# Designing a nanobody against a MazG catalytic core domain

Binding to a small, helical, highly charged protein poses a chemical problem: a partner must cover enough nonpolar surface to hold on, without burying polar groups that it cannot pair. The target here is the putative catalytic core domain of a MazG NTP pyrophosphohydrolase from Myxococcota, and the binder is a nanobody (VHH). All structures and effects on binding described here are computed, not measured.

Target sequence: MKASVIRKLAKEHTLEELEAGAESIAENETDTLGVEGDDLGEKLTHVMLAIRIVSRMNAGEDLKDAFRAEMSAVREILENE

Starting nanobody: QVQLQESGGGSVQAGGSLTLSCAASGYIGSLLNTGWFRQAPGKENEGVAAIFIFIGRTTYADSVKGRFTISRDNAKDTVYLRMNSLKPEDTAIYYCASRRLFARSLSEYEYWGQGTQVTVSS

Numbering runs sequentially along each chain, without an antibody scheme. CDR1, CDR2 and CDR3 are the nanobody's binding loops, and every replacement is in the nanobody. Each trial modifies the best design so far, called the reference, and is compared with it. The first reference is the starting nanobody, which cannot be placed reliably on the target.

## Trial 1: valine in place of Phe52, valine in place of Ala103

Phe52 lies in CDR2 and Ala103 in CDR3, and neither has established contacts. The predicted effect of this pair is to weaken binding, so the reference stays. The variant's position is also uncertain, leaving no contacts to explain the loss.

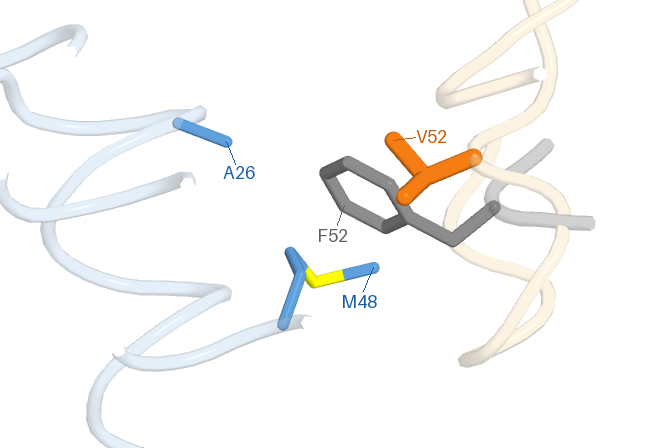
Valine in place of Phe52 with target Ala26 and Met48; close-ups show old side chains in gray, new ones in orange and target residues in blue. Each close-up shows one of several predicted models, with close polar atoms joined by dashes; the text counts only contacts that most of the models share.

## Trial 2: leucine in place of Arg57, glycine in place of Phe102

These remove a charge from CDR2 and a ring from CDR3, both without known partners. The pair is expected to leave the complex about unchanged, and it is not kept. With neither design reliably placed, the tie says little about either side chain.

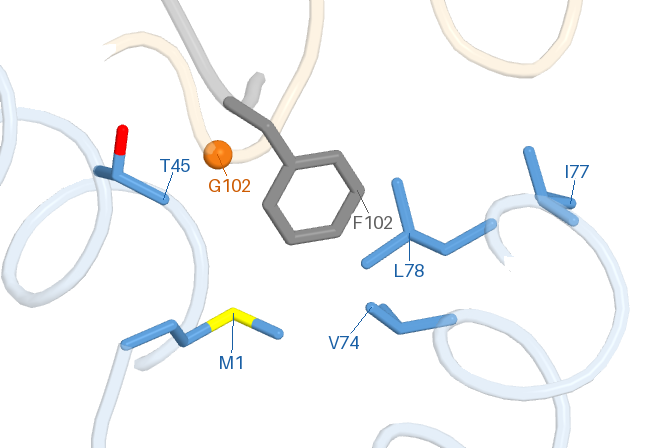
Glycine in place of Phe102, with target Met1, Thr45, Val74, Ile77 and Leu78.

## Trial 3: asparagine in place of Phe52, lysine in place of Arg99

Phe52 turns polar, while Arg99 in CDR3 gives way to another cation; neither has assignable contacts. The computed consequence for complex formation is a loss, and the reference stays. The binding mode remains unresolved. Both variants lacking the ring at 52 fare worse, which hints that it matters, though each carries a second replacement.

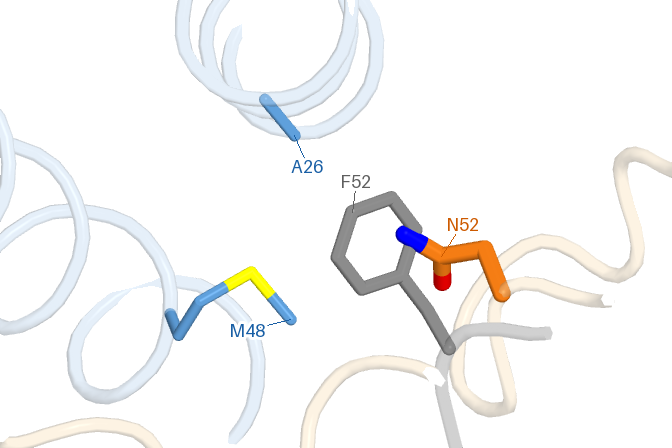
Asparagine in place of Phe52, with target Ala26 and Met48.

## Trial 4: asparagine in place of Tyr27, lysine in place of Arg57

Neither Tyr27 in CDR1 nor Arg57 in CDR2 has a defined partner. The variant is predicted to bind more tightly than the reference and takes over that role.

A credible binding mode now appears. Lys57 lies against target Glu23 and forms a salt bridge with it, while Asn27 grazes target Ile77, Asn80 and Glu81. The charge pair may help, but arginine is also positive, so losing the bulky tyrosine could matter as much.

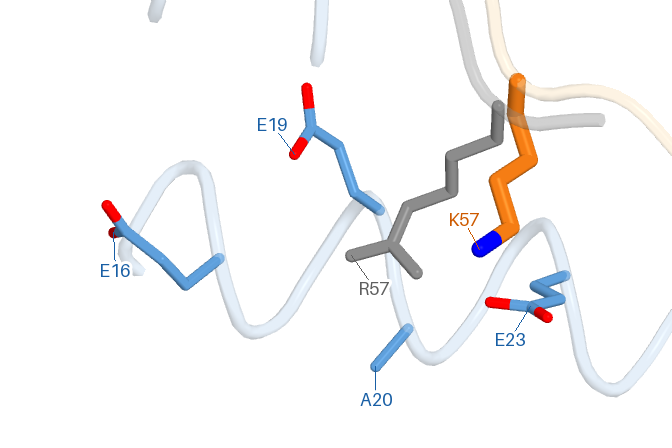
Lysine in place of Arg57, with target Glu16, Glu19, Ala20 and Glu23.

## Trial 5: tyrosine in place of Gly29, isoleucine in place of Phe54

Gly29 in CDR1 brushes target Arg52 and Ile77, and Phe54 in CDR2 rests against target Ile51, Arg52 and Ser55. What these replacements do to predicted binding is weaken it, so the reference stays. The variant has no dependable placement. In this background, either the added bulk at 29 or the lost ring at 54 could be responsible.

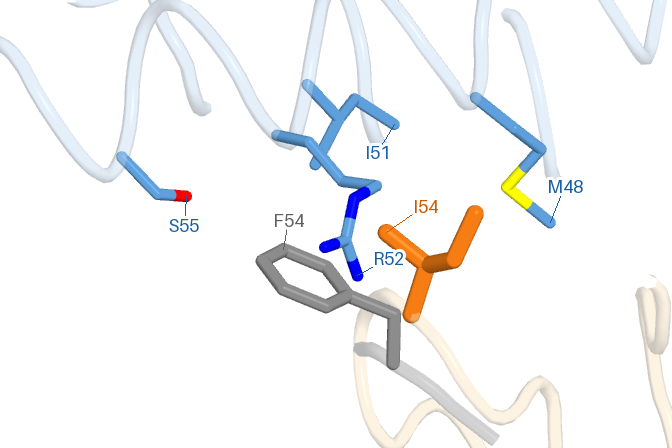
Isoleucine in place of Phe54, with target Met48, Ile51, Arg52 and Ser55.

## Trial 6: proline in place of Thr58, tyrosine in place of Phe102

Thr58 in CDR2 makes no lasting contact, whereas Phe102 sits against target Thr45, Val74, Ile77 and Leu78. This pair is expected to weaken the complex and is dropped. The binding mode becomes uncertain. A hydroxyl may be unwelcome on that largely nonpolar patch, or proline may distort the CDR2 backbone.

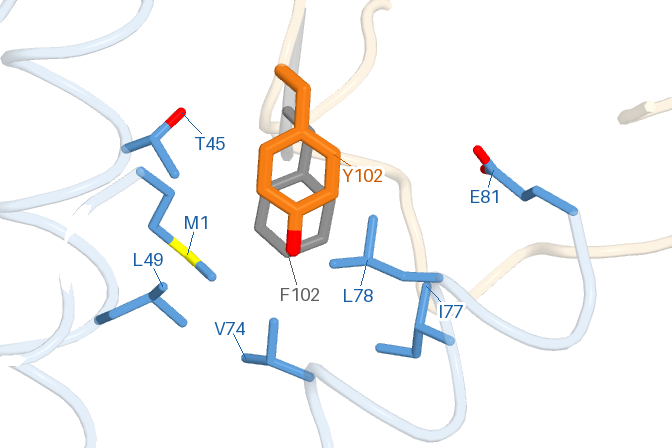
Tyrosine in place of Phe102, with target Met1, Thr45, Leu49, Val74, Ile77, Leu78 and Glu81.

## Trial 7: glutamate in place of Gly29, serine in place of Ala103

Gly29 lightly contacts target Arg52 and Ile77, and Ala103 just reaches target Gly41. For complex formation, the prediction is no real difference, and the reference stays. Glu29 keeps the same faint contacts, without a salt bridge to target Arg52, while Ser103 skims target Gly41, Glu42 and Thr45. Both side chains seem too peripheral to contribute much.

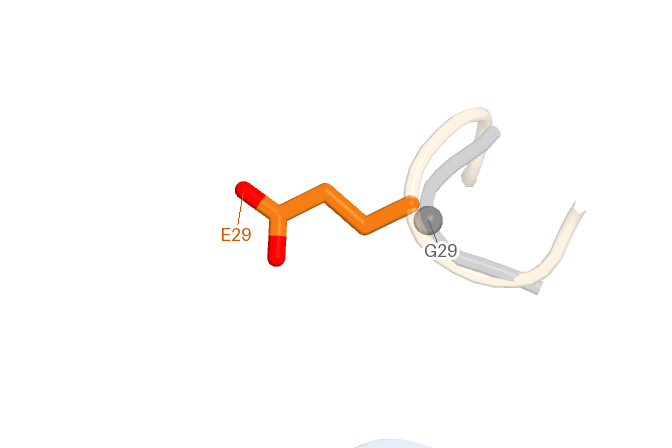
Glutamate in place of Gly29, with no target residue near enough to be drawn.

## Trial 8: tyrosine in place of Phe52, proline in place of Arg104

Phe52 leans on target Ala26, and Arg104 in CDR3 only grazes target Asp39. The modelled complex is tighter than that of the reference, and both replacements are carried forward.

Tyr52 contacts target Met48 as well as Ala26, and Pro104 brushes target Gly41. The gain comes despite the loss of a salt bridge between nanobody Arg100 and target Glu81. Broader ring packing and a CDR3 stiffened by proline are both plausible causes.

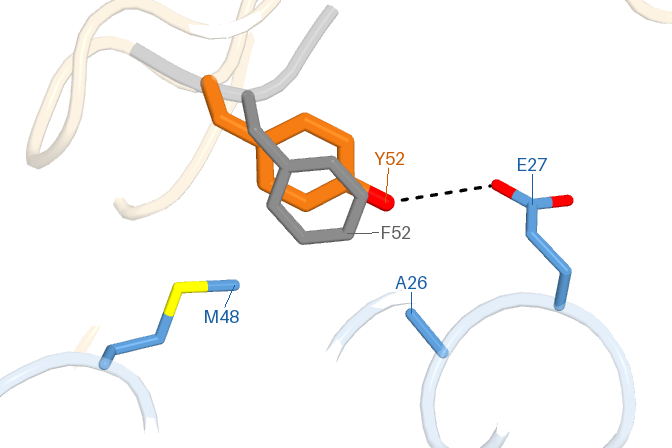
Tyrosine in place of Phe52, with target Ala26, Glu27 and Met48.

## Trial 9: glycine in place of Phe102, serine in place of Ala103

Phe102 now lies against target Met1, Thr45, Val74 and Leu78, and Ala103 has no persistent partner. The predicted effect is to weaken binding, so the reference stays. Gly102 makes only a backbone hydrogen bond to target Thr45, and Ser103 skims target Gly41, Glu42 and Thr45. Since serine was part of a neutral pair in trial 7, the missing ring is the likelier cause.

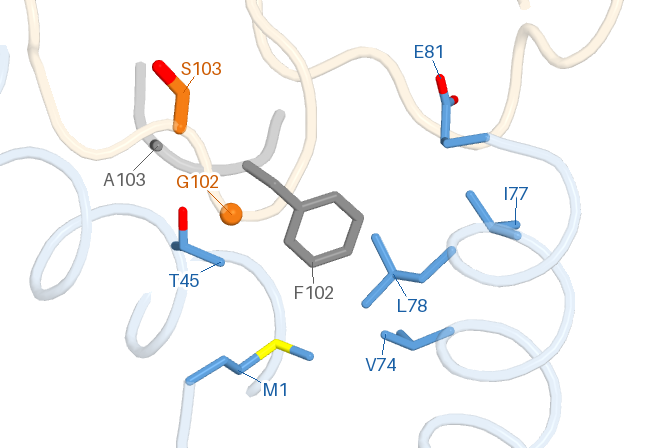
Glycine in place of Phe102 and serine in place of Ala103, with target Met1, Thr45, Val74, Ile77, Leu78 and Glu81.

## Trial 10: valine in place of Ser30, leucine in place of Ile55

Ser30 in CDR1 sits against target Glu81, and Ile55 in CDR2 against target Met48 and Ile51. These replacements are expected to weaken the complex greatly and are not kept. The variant cannot be placed with confidence. Valine puts a nonpolar group beside a carboxylate and leucine moves a branch point, so either could spoil the fit.

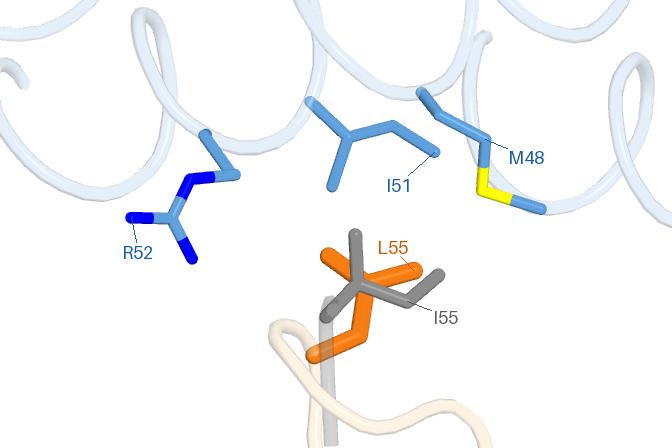
Leucine in place of Ile55, with target Met48, Ile51 and Arg52 and the variant overlaid on the earlier design's pose.

## Trial 11: tyrosine in place of Gly29, isoleucine in place of Phe54

The pair from trial 5 returns, now alongside Tyr52 and Pro104. Gly29 grazes target Ile77, and Phe54 rests on target Met48, Leu49 and Arg52. The computed consequence is a large gain in binding, and the variant becomes the reference.

Tyr29 still only grazes target Ile77. Ile54 keeps the packing partners of phenylalanine and adds a backbone hydrogen bond to target Arg52. Nanobody Ala103 gains a backbone-to-backbone hydrogen bond with target Glu42, while nanobody Leu32 loses its packing against target Met48. The smaller residue at 54 may let the loops seat more closely, though its effect is not isolated. The reversal from trial 5 shows how much a replacement can depend on the rest of the binder.

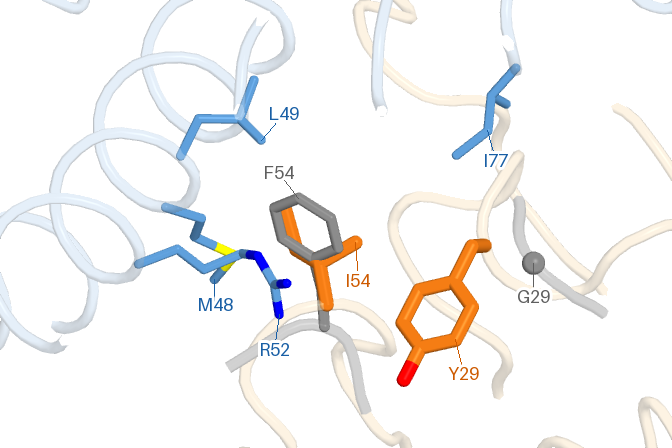
Isoleucine in place of Phe54 and tyrosine in place of Gly29, with target Met48, Leu49, Arg52 and Ile77.

## Trial 12: valine in place of Thr34, glycine in place of Phe102

Thr34 in CDR1 has no steady contact. Phe102 nestles among target Met1, Thr45, His46, Leu49, Val74 and Leu78, with a backbone hydrogen bond to Thr45. The variant is predicted to bind far less tightly than the reference, which stays.

Val34 has no steady contact either, and Gly102 merely brushes target Met1, Thr45 and Ile77. The nanobody shifts: its Lys57 gains a salt bridge to target Glu27, but the hydrogen bonds from its Ile54 and Ala103 disappear, as does the packing of its Pro104 against target Asp39. The ring probably anchors the surrounding interface.

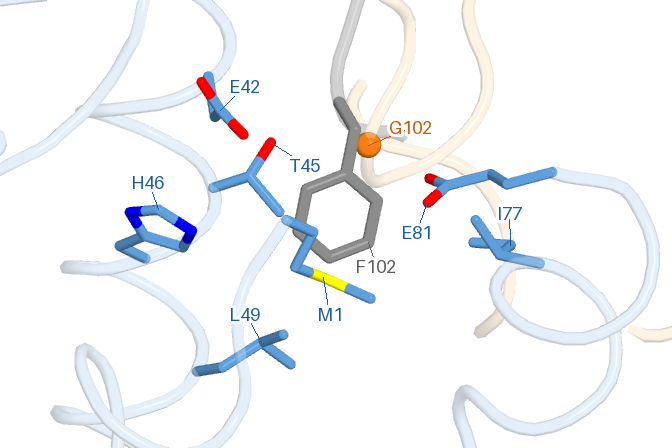
Glycine in place of Phe102, with target Met1, Glu42, Thr45, His46, Leu49, Ile77 and Glu81.

## Trial 13: glycine in place of Phe102, aspartate in place of Glu110

Phe102 occupies the same hydrophobic patch, while Glu110 in CDR3 has no regular partner. What this pair does to modelled binding is weaken it sharply, and it is dropped.

Asp110 likewise makes no regular contact, and Gly102 retains just the hydrogen bond to target Thr45. Nanobody Leu32 gains packing against target Leu44, but nanobody Ile54 leaves target Leu49, and both it and Ala103 lose their hydrogen bonds. The backbone alone apparently cannot stand in for the ring.

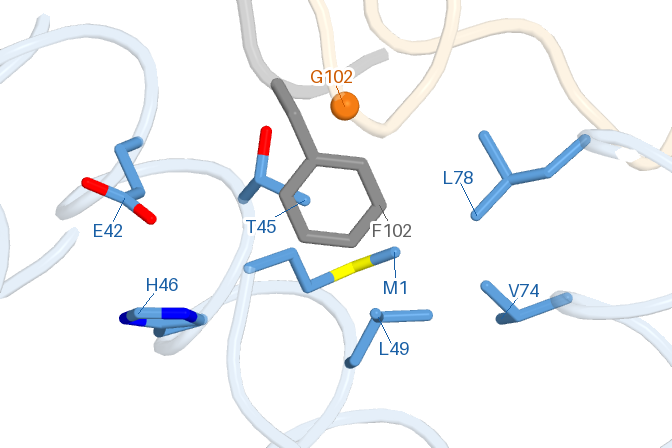
Glycine in place of Phe102, with target Met1, Glu42, Thr45, His46, Leu49, Val74 and Leu78.

## Trial 14: alanine in place of Asn33, glycine in place of Phe102

Asn33 in CDR1 makes no lasting contact, in contrast to the extensively packed Phe102. The pair is expected to weaken the complex severely, so the reference stays. No reliable binding mode remains. Glycine at 102 accompanies a loss whenever the reference has a defined pose, whatever the second replacement, which points to the ring.

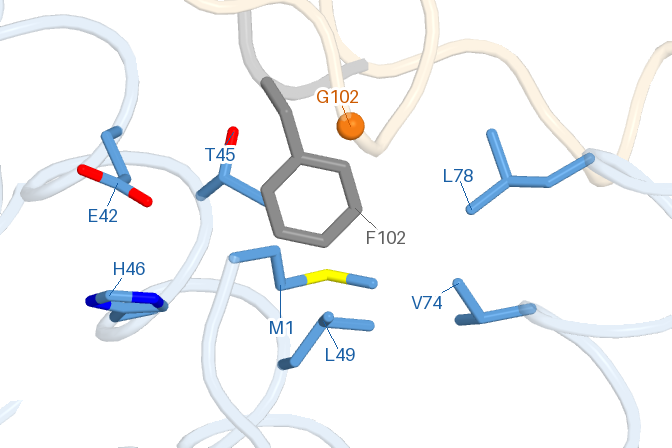
Glycine in place of Phe102, shown beside target Met1, Glu42, Thr45, His46, Leu49, Val74 and Leu78.

## Trial 15: tyrosine in place of Asn27, lysine in place of Arg100

Asn27 lightly touches target Ile77, and Arg100 in CDR3 no longer has a steady partner. The prediction for complex formation is a large loss, and neither replacement is kept. The variant's placement is uncertain, as in every earlier design with Tyr27. The ring may be too bulky here, though Lys100 could contribute.

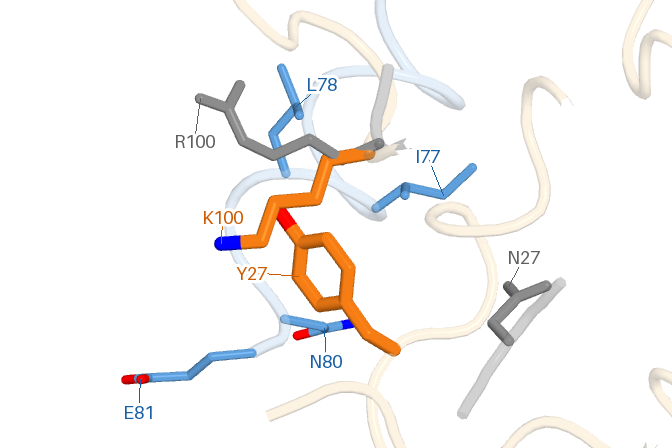
Tyrosine in place of Asn27 and lysine in place of Arg100, with target Ile77, Leu78, Asn80 and Glu81 and the variant overlaid on the earlier design's pose.

## Trial 16: threonine in place of Ser30, phenylalanine in place of Leu32

In CDR1, Ser30 grazes target Ile77, and Leu32 sits loosely by target Gly41, Leu44, Thr45 and Met48. The computed complex is much weaker than that of the reference, which stays. The nanobody loses its defined position. Both side chains grow, so crowding is plausible: light contact need not mean spare room.

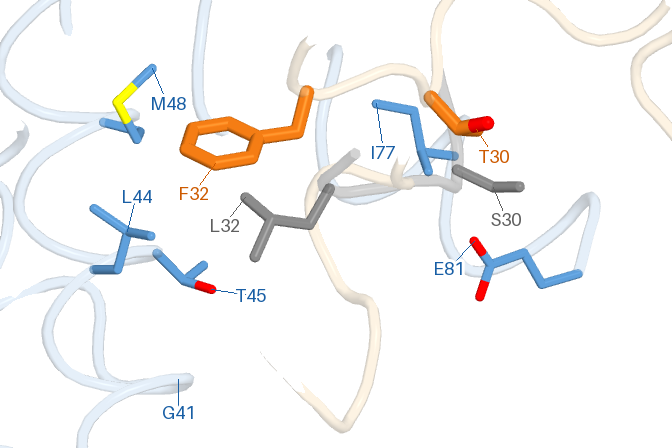
Phenylalanine in place of Leu32 and threonine in place of Ser30, with target Gly41, Leu44, Thr45, Met48, Ile77 and Glu81.

## Trial 17: phenylalanine in place of Tyr29, phenylalanine in place of Leu32

Tyr29 just reaches target Ile77, and Leu32 skims the target helix between Gly41 and Met48. The predicted effect is to weaken binding greatly, and the pair is dropped. The binding mode is again unresolved. Position 29 loses only a peripheral hydroxyl, so suspicion falls on Phe32.

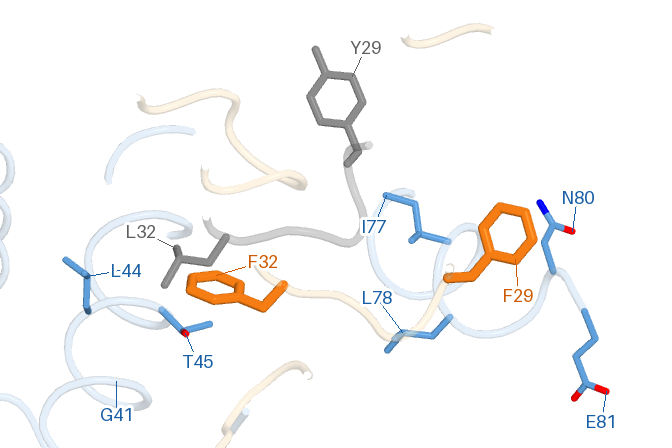
Phenylalanine in place of both Leu32 and Tyr29, with target Gly41, Leu44, Thr45, Ile77, Leu78, Asn80 and Glu81.

## Trial 18: glutamate in place of Ile54, leucine in place of Ile55

Ile54 lies against target Met48, Leu49 and Arg52, with its backbone hydrogen bond to Arg52. Ile55 covers target Met48 and Ile51. These replacements are expected to weaken the complex substantially, so the reference stays.

Glu54 keeps only target Met48 and forms no salt bridge with target Arg52, while Leu55 contacts target Glu19 and Met48. Nanobody Tyr52 loses target Leu44 and Met48. The backbone hydrogen bond to target Thr45 passes from nanobody Phe102 to Leu101, and nanobody Leu32 regains target Met48. A carboxylate probably suits this greasy surface poorly, although Leu55 also features in the large loss of trial 10.

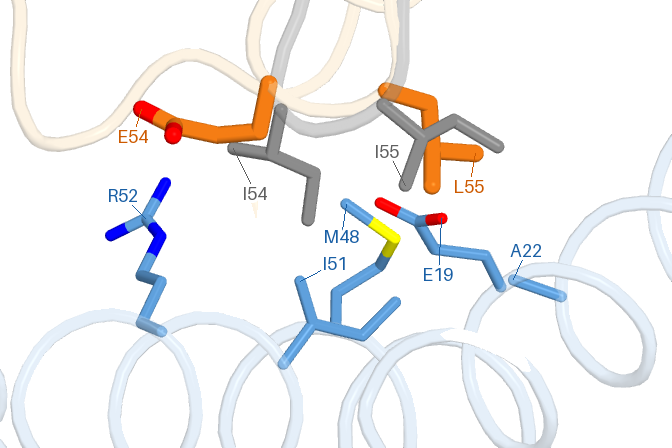
Leucine in place of Ile55 and glutamate in place of Ile54, with target Glu19, Ala22, Met48, Ile51 and Arg52 and the old binder overlaid on the new pose.

## Trial 19: lysine in place of Ser30, phenylalanine in place of Leu32

Ser30 brushes target Ile77, and Leu32 lightly contacts target Gly41, Leu44, Thr45 and Met48. The computed consequence is a large loss of binding, and the reference stays. No dependable pose emerges. Every variant with Phe32 behaves this way, suggesting that the ring does not fit, though it is never tried alone.

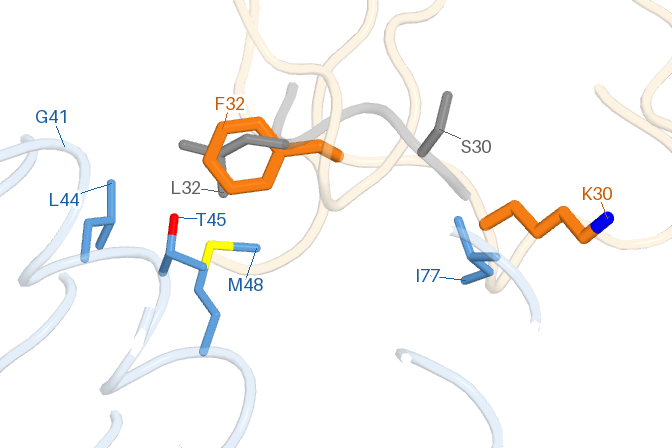
Phenylalanine in place of Leu32 and lysine in place of Ser30, with target Gly41, Leu44, Thr45, Met48 and Ile77.

## The best design

The best design overall comes from trial 11 and differs from the start by Asn27, Tyr29, Tyr52, Ile54, Lys57 and Pro104. It is predicted to bind far better than the starting nanobody, with moderate confidence in the modelled interface.

Final sequence: QVQLQESGGGSVQAGGSLTLSCAASGNIYSLLNTGWFRQAPGKENEGVAAIYIIIGKTTYADSVKGRFTISRDNAKDTVYLRMNSLKPEDTAIYYCASRRLFAPSLSEYEYWGQGTQVTVSS

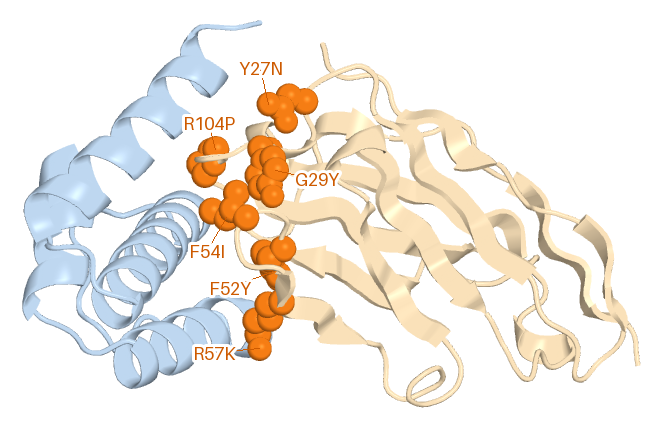
The final complex, with the target in pale blue, the nanobody in pale orange and the side chains that differ from the start as orange spheres.

## What this target wants from a binder

The predictions favor hydrophobic packing from CDR2 and CDR3, supported by backbone hydrogen bonds. The best-supported requirement is phenylalanine at nanobody position 102, against target Met1, Thr45, His46, Leu49, Val74 and Leu78. Around it, nonpolar Leu101 meets target Thr45, Ala103 and Pro104 pair their backbones with target Glu42 and Gly41, and Leu106 covers target Ile25, Glu29, Leu40, Gly41 and Leu44. Leu101 and Leu106 are never varied, so their importance rests on contacts alone.

In CDR2, the predictions favor an aromatic residue at 52, with tyrosine spanning target Ala26, Leu44 and Met48. Branched nonpolar isoleucines at 54 and 55 suit the helix bearing target Met48, Leu49, Ile51 and Arg52, although Ile54 is favored only in the background with Tyr52 and Pro104. Lysine at 57 offers a positive side chain beside target Glu23.

The predictions argue most consistently against removing the ring at 102 or adding one at 32. With less certainty, since replacements always come in pairs, they also disfavor tyrosine at 27 or 102, anything larger than serine at 30, a small side chain at 52, a negative charge at 54 and leucine at 55.